# A nanobody against a YtkA-like domain: recognition on a mixed surface

The site on this YtkA-like domain-containing protein from Alkalicoccobacillus posed a problem of mixed chemistry. Its strands and loops placed valine, leucine and methionine among carboxylates, arginines and histidines. A partner covering such a surface has to exclude water from the hydrocarbon while leaving the neighbouring polar groups paired or solvated.

Target sequence: MIVMKRNAYSLSLLLASTFLVLSACNSEQDAQMPVAEIIEVDIDIPESSPANETLSIPVQVTQGEEPVDDARDVVIEIWEYQDRENGSLEEAELQSDGIYQIEHEFGTDGIYLVQAHVTARDMHSMPTKPIIIGDVSEDDINAFNEAGGASSEEQGESNHHH

Starting nanobody: QVQLQESGGGLVQAGGSLRLSCAASGRTFRKLTMGWFRQAPGKEREFVAAINPFGRSTYDADSVKGRFAISRDNAKNTVYLQMNSLKPEDTAVYYCAALKIPLLPPDPDEYDYWGQGTQVTVSS

All structures and binding outcomes here were predicted computationally, and none was measured. Residues are numbered sequentially along each chain, without an antibody numbering scheme.

In the starting model, the binder's CDR2 lay against target R72, D73, V75 and L89 to E91, while CDR3 reached across to target H117, H124 and M126. Each mutant was made from, and compared with, the incumbent, meaning the best design up to that point.

## 1. F54S

Binder F54, in CDR2, rested against target V75, L89, E90 and E91. The predicted interface after F54S was far less stable, and the starting design remained the incumbent. No reliable pose emerged. Serine probably left uncovered the nonpolar surface that the ring had shielded.

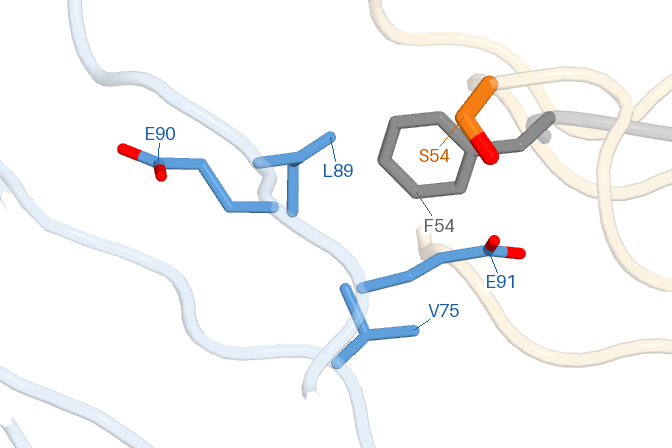
F54S beside target V75, L89, E90 and E91, with the old side chain gray, the new one orange and target residues blue. Throughout, dashed lines are the polar contacts of just the one model drawn; the description keeps to bonds found in a majority of the models.

## 2. P53R

Binder P53, also in CDR2, touched target L89. When P53R was introduced, the complex was predicted to be much weaker, and the change was dropped. The binder could not be placed with confidence. A long, charged side chain may have suited the leucine poorly, and the loop may have needed proline's rigidity.

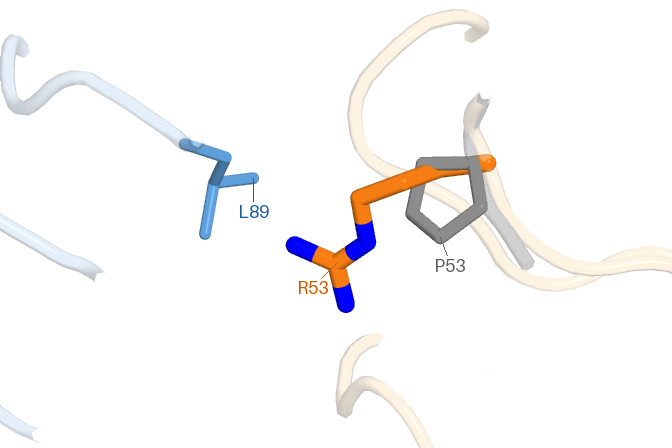
P53R beside target L89.

## 3. Y111R

Binder Y111 had no lasting contact with the target. The CDR3 change Y111R weakened predicted binding and was not kept. Arginine found no steady partner either, but the pose shifted, separating binder P102 from target V75 and binder L103 from target H124. The tyrosine may have supported the loop that presented these residues.

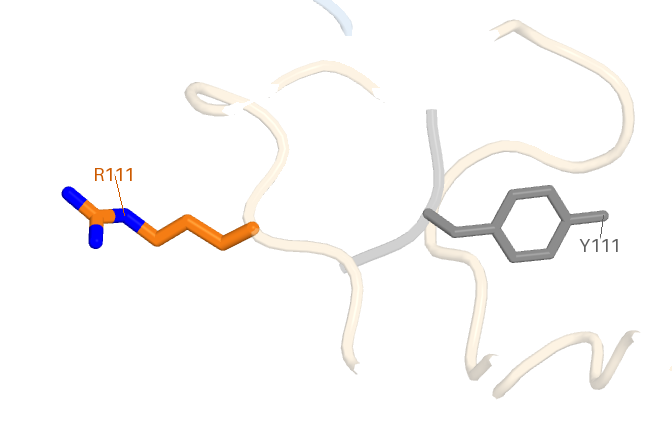
Y111R with the old binder overlaid on the new pose and no target residue near enough to draw.

## 4. F54H

Histidine replaced binder F54, whose ring covered target V75, L89, E90 and E91. After F54H the modelled interface was far less stable, so the incumbent stood. There was no dependable pose to inspect, but the result suggested that a smaller, more polar ring was a poor substitute for phenyl.

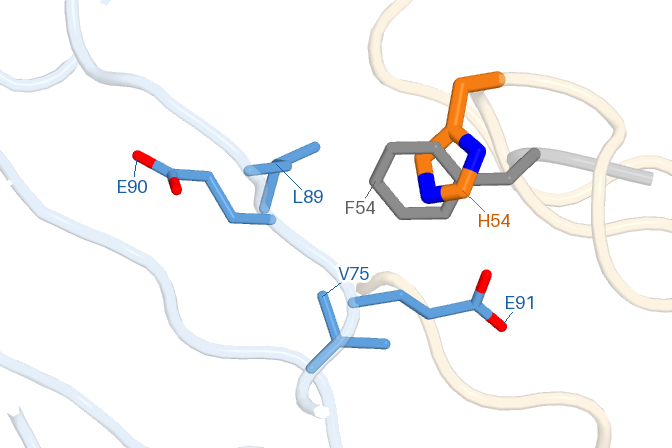
F54H with target V75, L89, E90 and E91.

## 5. L103T

In CDR3, binder L103 lay against target H117, V118, H124 and M126. With L103T introduced, the predicted complex was weaker, and leucine stayed. Threonine still touched both histidines but no longer reached V118 or M126. It apparently gave up nonpolar contact and offered nothing in exchange.

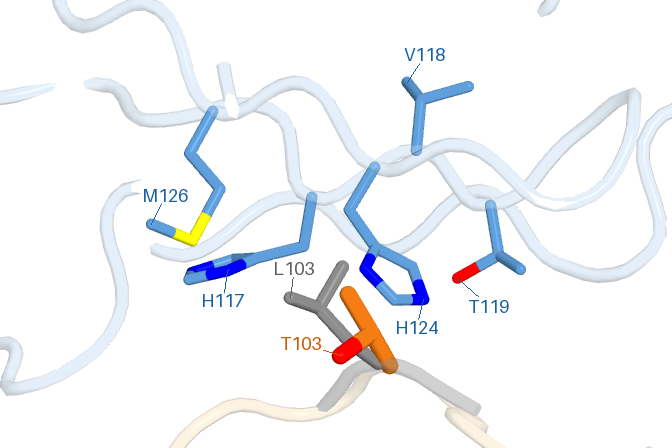
L103T among target H117, V118, T119, H124 and M126.

## 6. S57E

Binder S57 sat against target D73, hydrogen-bonding to it and to the backbone of target R72. The CDR2 change S57E left predicted binding about as it was and was not adopted.

Glutamate formed a salt bridge with R72 but came close to the like charge of D73. The pose also moved, and binder K31 gained a salt bridge to target E77 while losing a hydrogen bond to the backbone of target E85. Gains and losses plausibly cancelled.

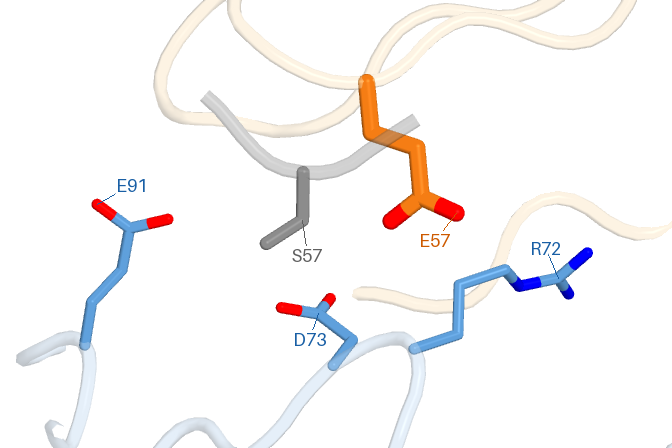
S57E near target R72, D73 and E91.

## 7. F54Y

This mutant added a hydroxyl to binder F54, the ring adjoining target V75, L89, E90 and E91. The computed interface after F54Y was far less stable, and phenylalanine was retained. No trustworthy pose was found. Since tyrosine preserves the ring, the likely difficulty was fitting or desolvating the hydroxyl.

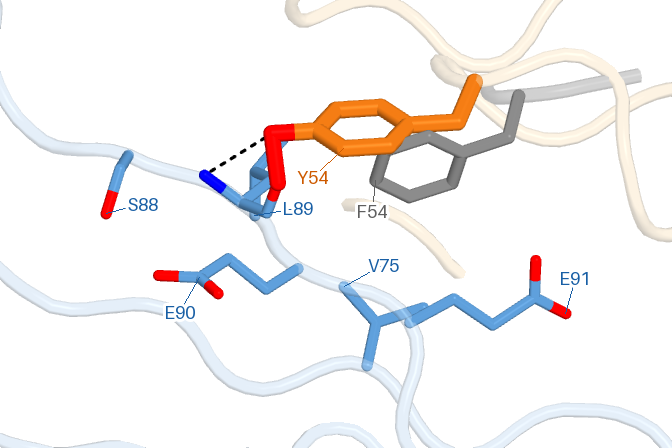
F54Y with target V75, S88, L89, E90 and E91.

## 8. L103G

Glycine removed the side chain of binder L103, which had met target H117, V118, H124 and M126. When L103G was introduced, the predicted complex was tighter, and this mutant became the incumbent.

G103 only grazed target D73, T119 and H124. Its neighbours, however, engaged H124: binder I101 settled against it, and the backbone of binder P102 hydrogen-bonded to it. Because threonine had fared worse than leucine, a simple preference for smaller residues seemed unlikely. Glycine's backbone freedom, or its complete lack of a side chain, may have allowed a fit closed to both.

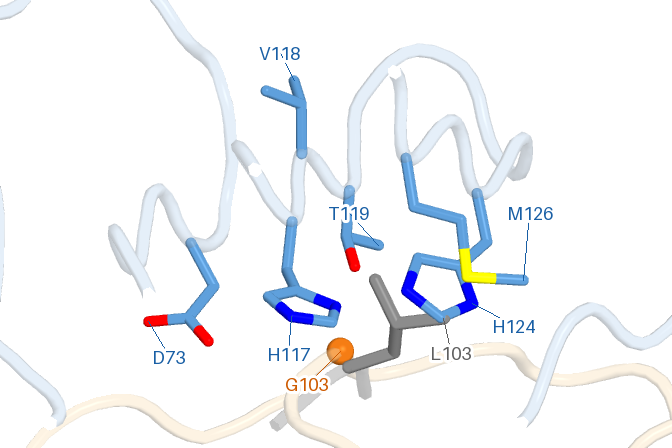
L103G among target D73, H117, V118, T119, H124 and M126.

## 9. N52L

Binder N52 lay against target D73 and hydrogen-bonded to both D73 and E91. The CDR2 change N52L greatly weakened predicted binding and was discarded. The model gave no convincing pose. Leucine resembles asparagine in size but its side chain donates no hydrogen bonds, so it probably left the carboxylates facing hydrocarbon.

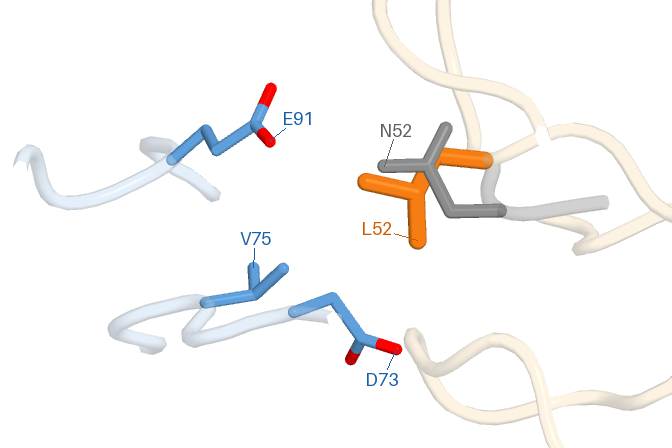
N52L near target D73, V75 and E91.

## 10. F54H

In the incumbent carrying L103G, binder F54 still covered target V75, L89, E90 and E91. The predicted interface after F54H was less stable, and the change was set aside. This time a pose was obtained. Histidine touched L89 and E91, hydrogen-bonding to E91 and the L89 backbone, but missed V75 and E90. The polar bonds apparently did not repay the lost packing.

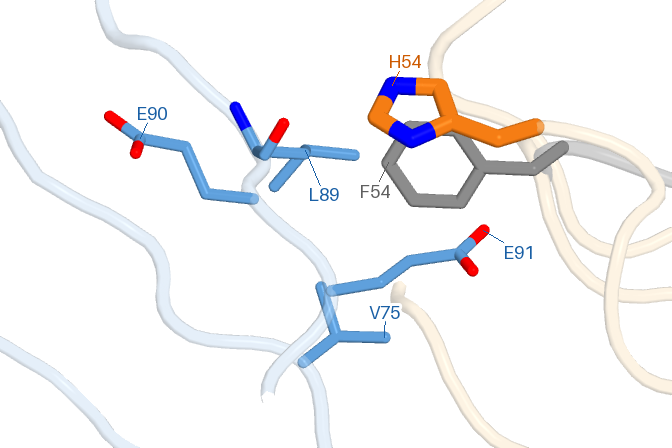
F54H in the L103G background, with target V75, L89, E90 and E91.

## 11. E110H

Binder E110, in CDR3, hydrogen-bonded to target H124 in the incumbent. With E110H introduced, the modelled complex was weaker, so glutamate remained. The new histidine made no persistent target contact, and binder I101 also parted from H124. The carboxylate may have helped hold the loop against that part of the target.

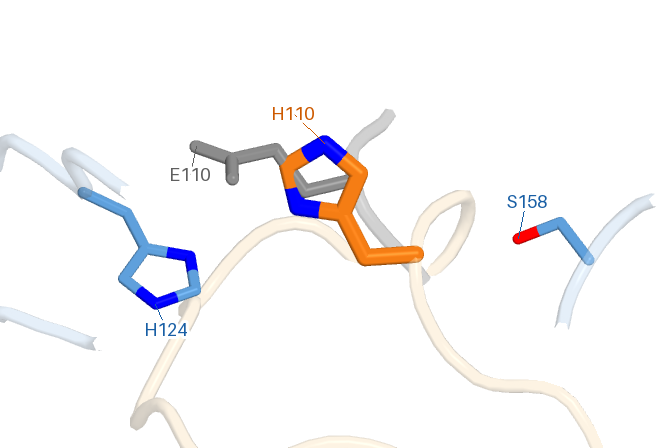
E110H near target H124 and S158.

## 12. F54S

Serine again replaced binder F54 over target V75, L89, E90 and E91, now alongside G103. The CDR2 change F54S weakened predicted binding and was not carried forward. Serine hydrogen-bonded to E91 but kept none of the ring's packing. As with histidine, a polar bond seemed an inadequate return for buried surface.

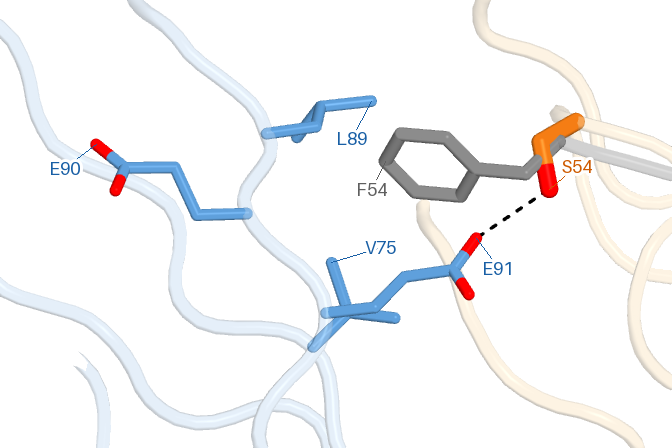
F54S in the L103G background, with target V75, L89, E90 and E91.

## 13. P102W

Binder P102, in CDR3, nestled against target V75, L89 and H117, with its backbone bonded to target H124. After P102W the predicted interface was far less stable, and the incumbent was unchanged.

In a shifted pose, tryptophan lay against target H124, M126, H160 and H161. Binder I101 left H124 and M126 for target L89 and bonded through its backbone to target H117. Binder D112 gained a hydrogen bond to target S158, while binder L104 lost its packing against target T119. The indole was probably too large for proline's place, and the new contacts did not appear to offset the displacement.

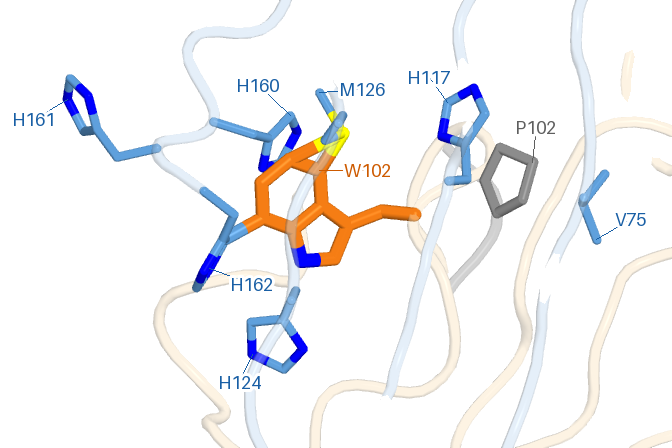
P102W with target V75, H117, H124, M126 and H160 to H162.

## 14. I101F

Binder I101, in CDR3, contacted target H117, H124 and M126. When I101F was introduced, the complex was predicted to be tighter, making I101F+L103G the incumbent. Phenylalanine kept H117 and M126 and exchanged H124 for target R84. Its broad face plausibly suited these neighbours, since aromatic rings associate well with imidazole, methionine sulfur and guanidinium.

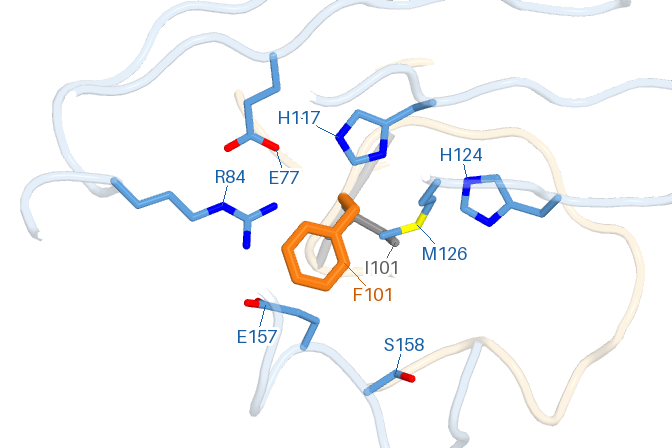
I101F among target E77, R84, H117, H124, M126, E157 and S158.

## 15. D112G

Binder D112 had no consistent partner on the target. The CDR3 change D112G weakened predicted binding, and aspartate was kept. Glycine likewise made no steady contact, but binder F101 left target R84 for target H124. The effect was presumably indirect, perhaps through a loosened loop that repositioned the ring.

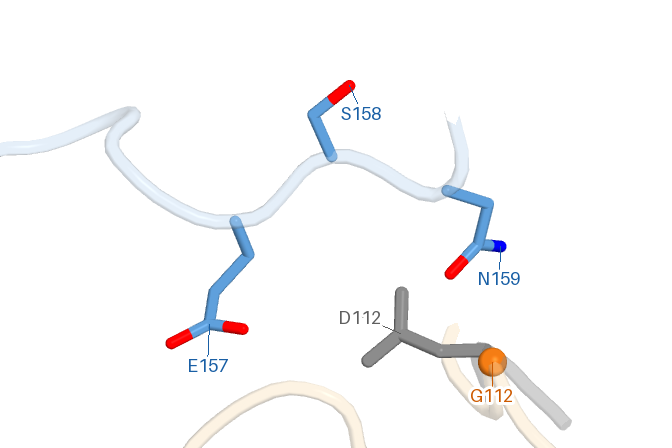
D112G near target E157, S158 and N159.

## 16. T33S

Binder T33, in CDR1, made no sustained contact with the target. The predicted interface after T33S was more stable, and the change joined I101F+L103G in the incumbent. Serine, one methyl group smaller, made no sustained contact either, so the contacts did not explain the gain.

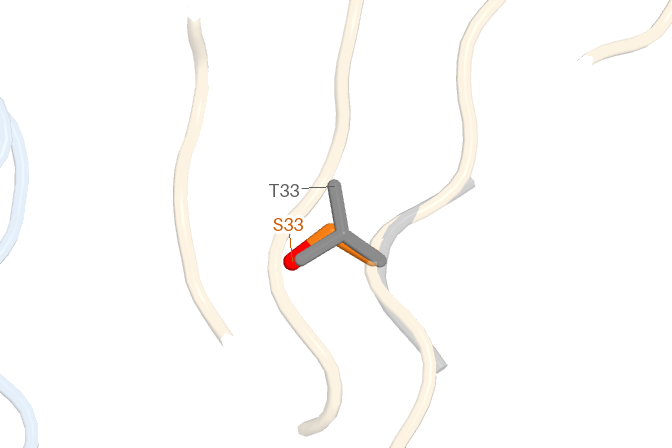
T33S, with no target residue near enough to draw.

## 17. P102W

In this incumbent, binder P102 still met target V75, L89 and H117 and bonded through its backbone to target H124. With P102W introduced, the predicted complex was much weaker, and proline was retained. No reliable pose emerged. Excess bulk and the loss of proline's backbone constraint were plausible causes in both backgrounds.

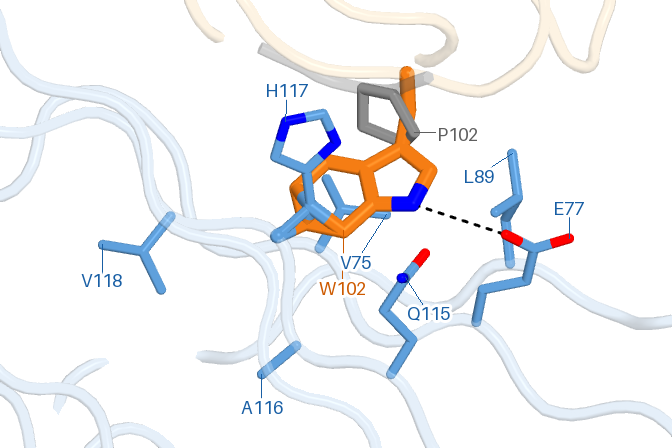
P102W with target V75, E77, L89 and Q115 to V118.

## The resulting design

The best design overall was T33S+I101F+L103G. It was predicted to bind far better than the starting nanobody, and its interface was modelled with confidence.

Final sequence: QVQLQESGGGLVQAGGSLRLSCAASGRTFRKLSMGWFRQAPGKEREFVAAINPFGRSTYDADSVKGRFAISRDNAKNTVYLQMNSLKPEDTAVYYCAALKFPGLPPDPDEYDYWGQGTQVTVSS

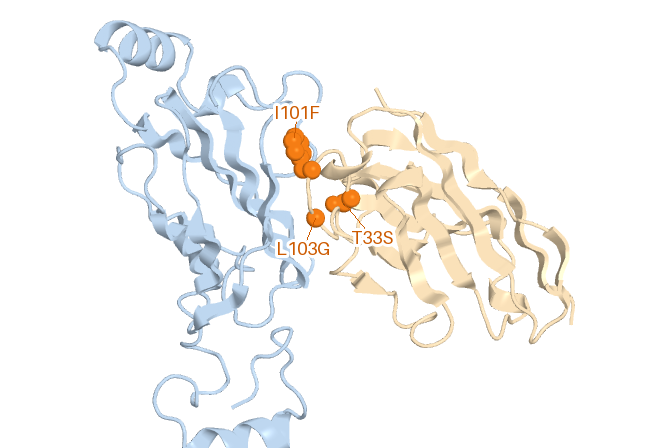
The whole final complex, with the target pale blue, the binder pale orange and the side chains that differ from the start as orange spheres.

## What the target asked of a binder

In CDR2, the predictions favored phenylalanine at binder position 54 and proline at 53, covering the nonpolar patch around target L89. Serine, histidine and tyrosine all fell short at 54, as did arginine at 53. Beside target D73 and E91, they favored the hydrogen-bonding amide of binder N52 over leucine. Position 57 tolerated glutamate without benefit.

In CDR3, they favored an aromatic ring at 101 against target R84, H117 and M126, compact proline at 102, and glycine at 103, with which the loop backbone bonded to target H124. Binder K31, R56, Y59, L104 and P106 also contacted the target in the final model, but their preferences were untested.

The predictions argued against polar replacements for the ring at 54, tryptophan at 102 and threonine at 103. They also favored leaving binder E110, Y111 and D112 in place and using serine at 33, so positions with little or no direct contact could not be assumed neutral.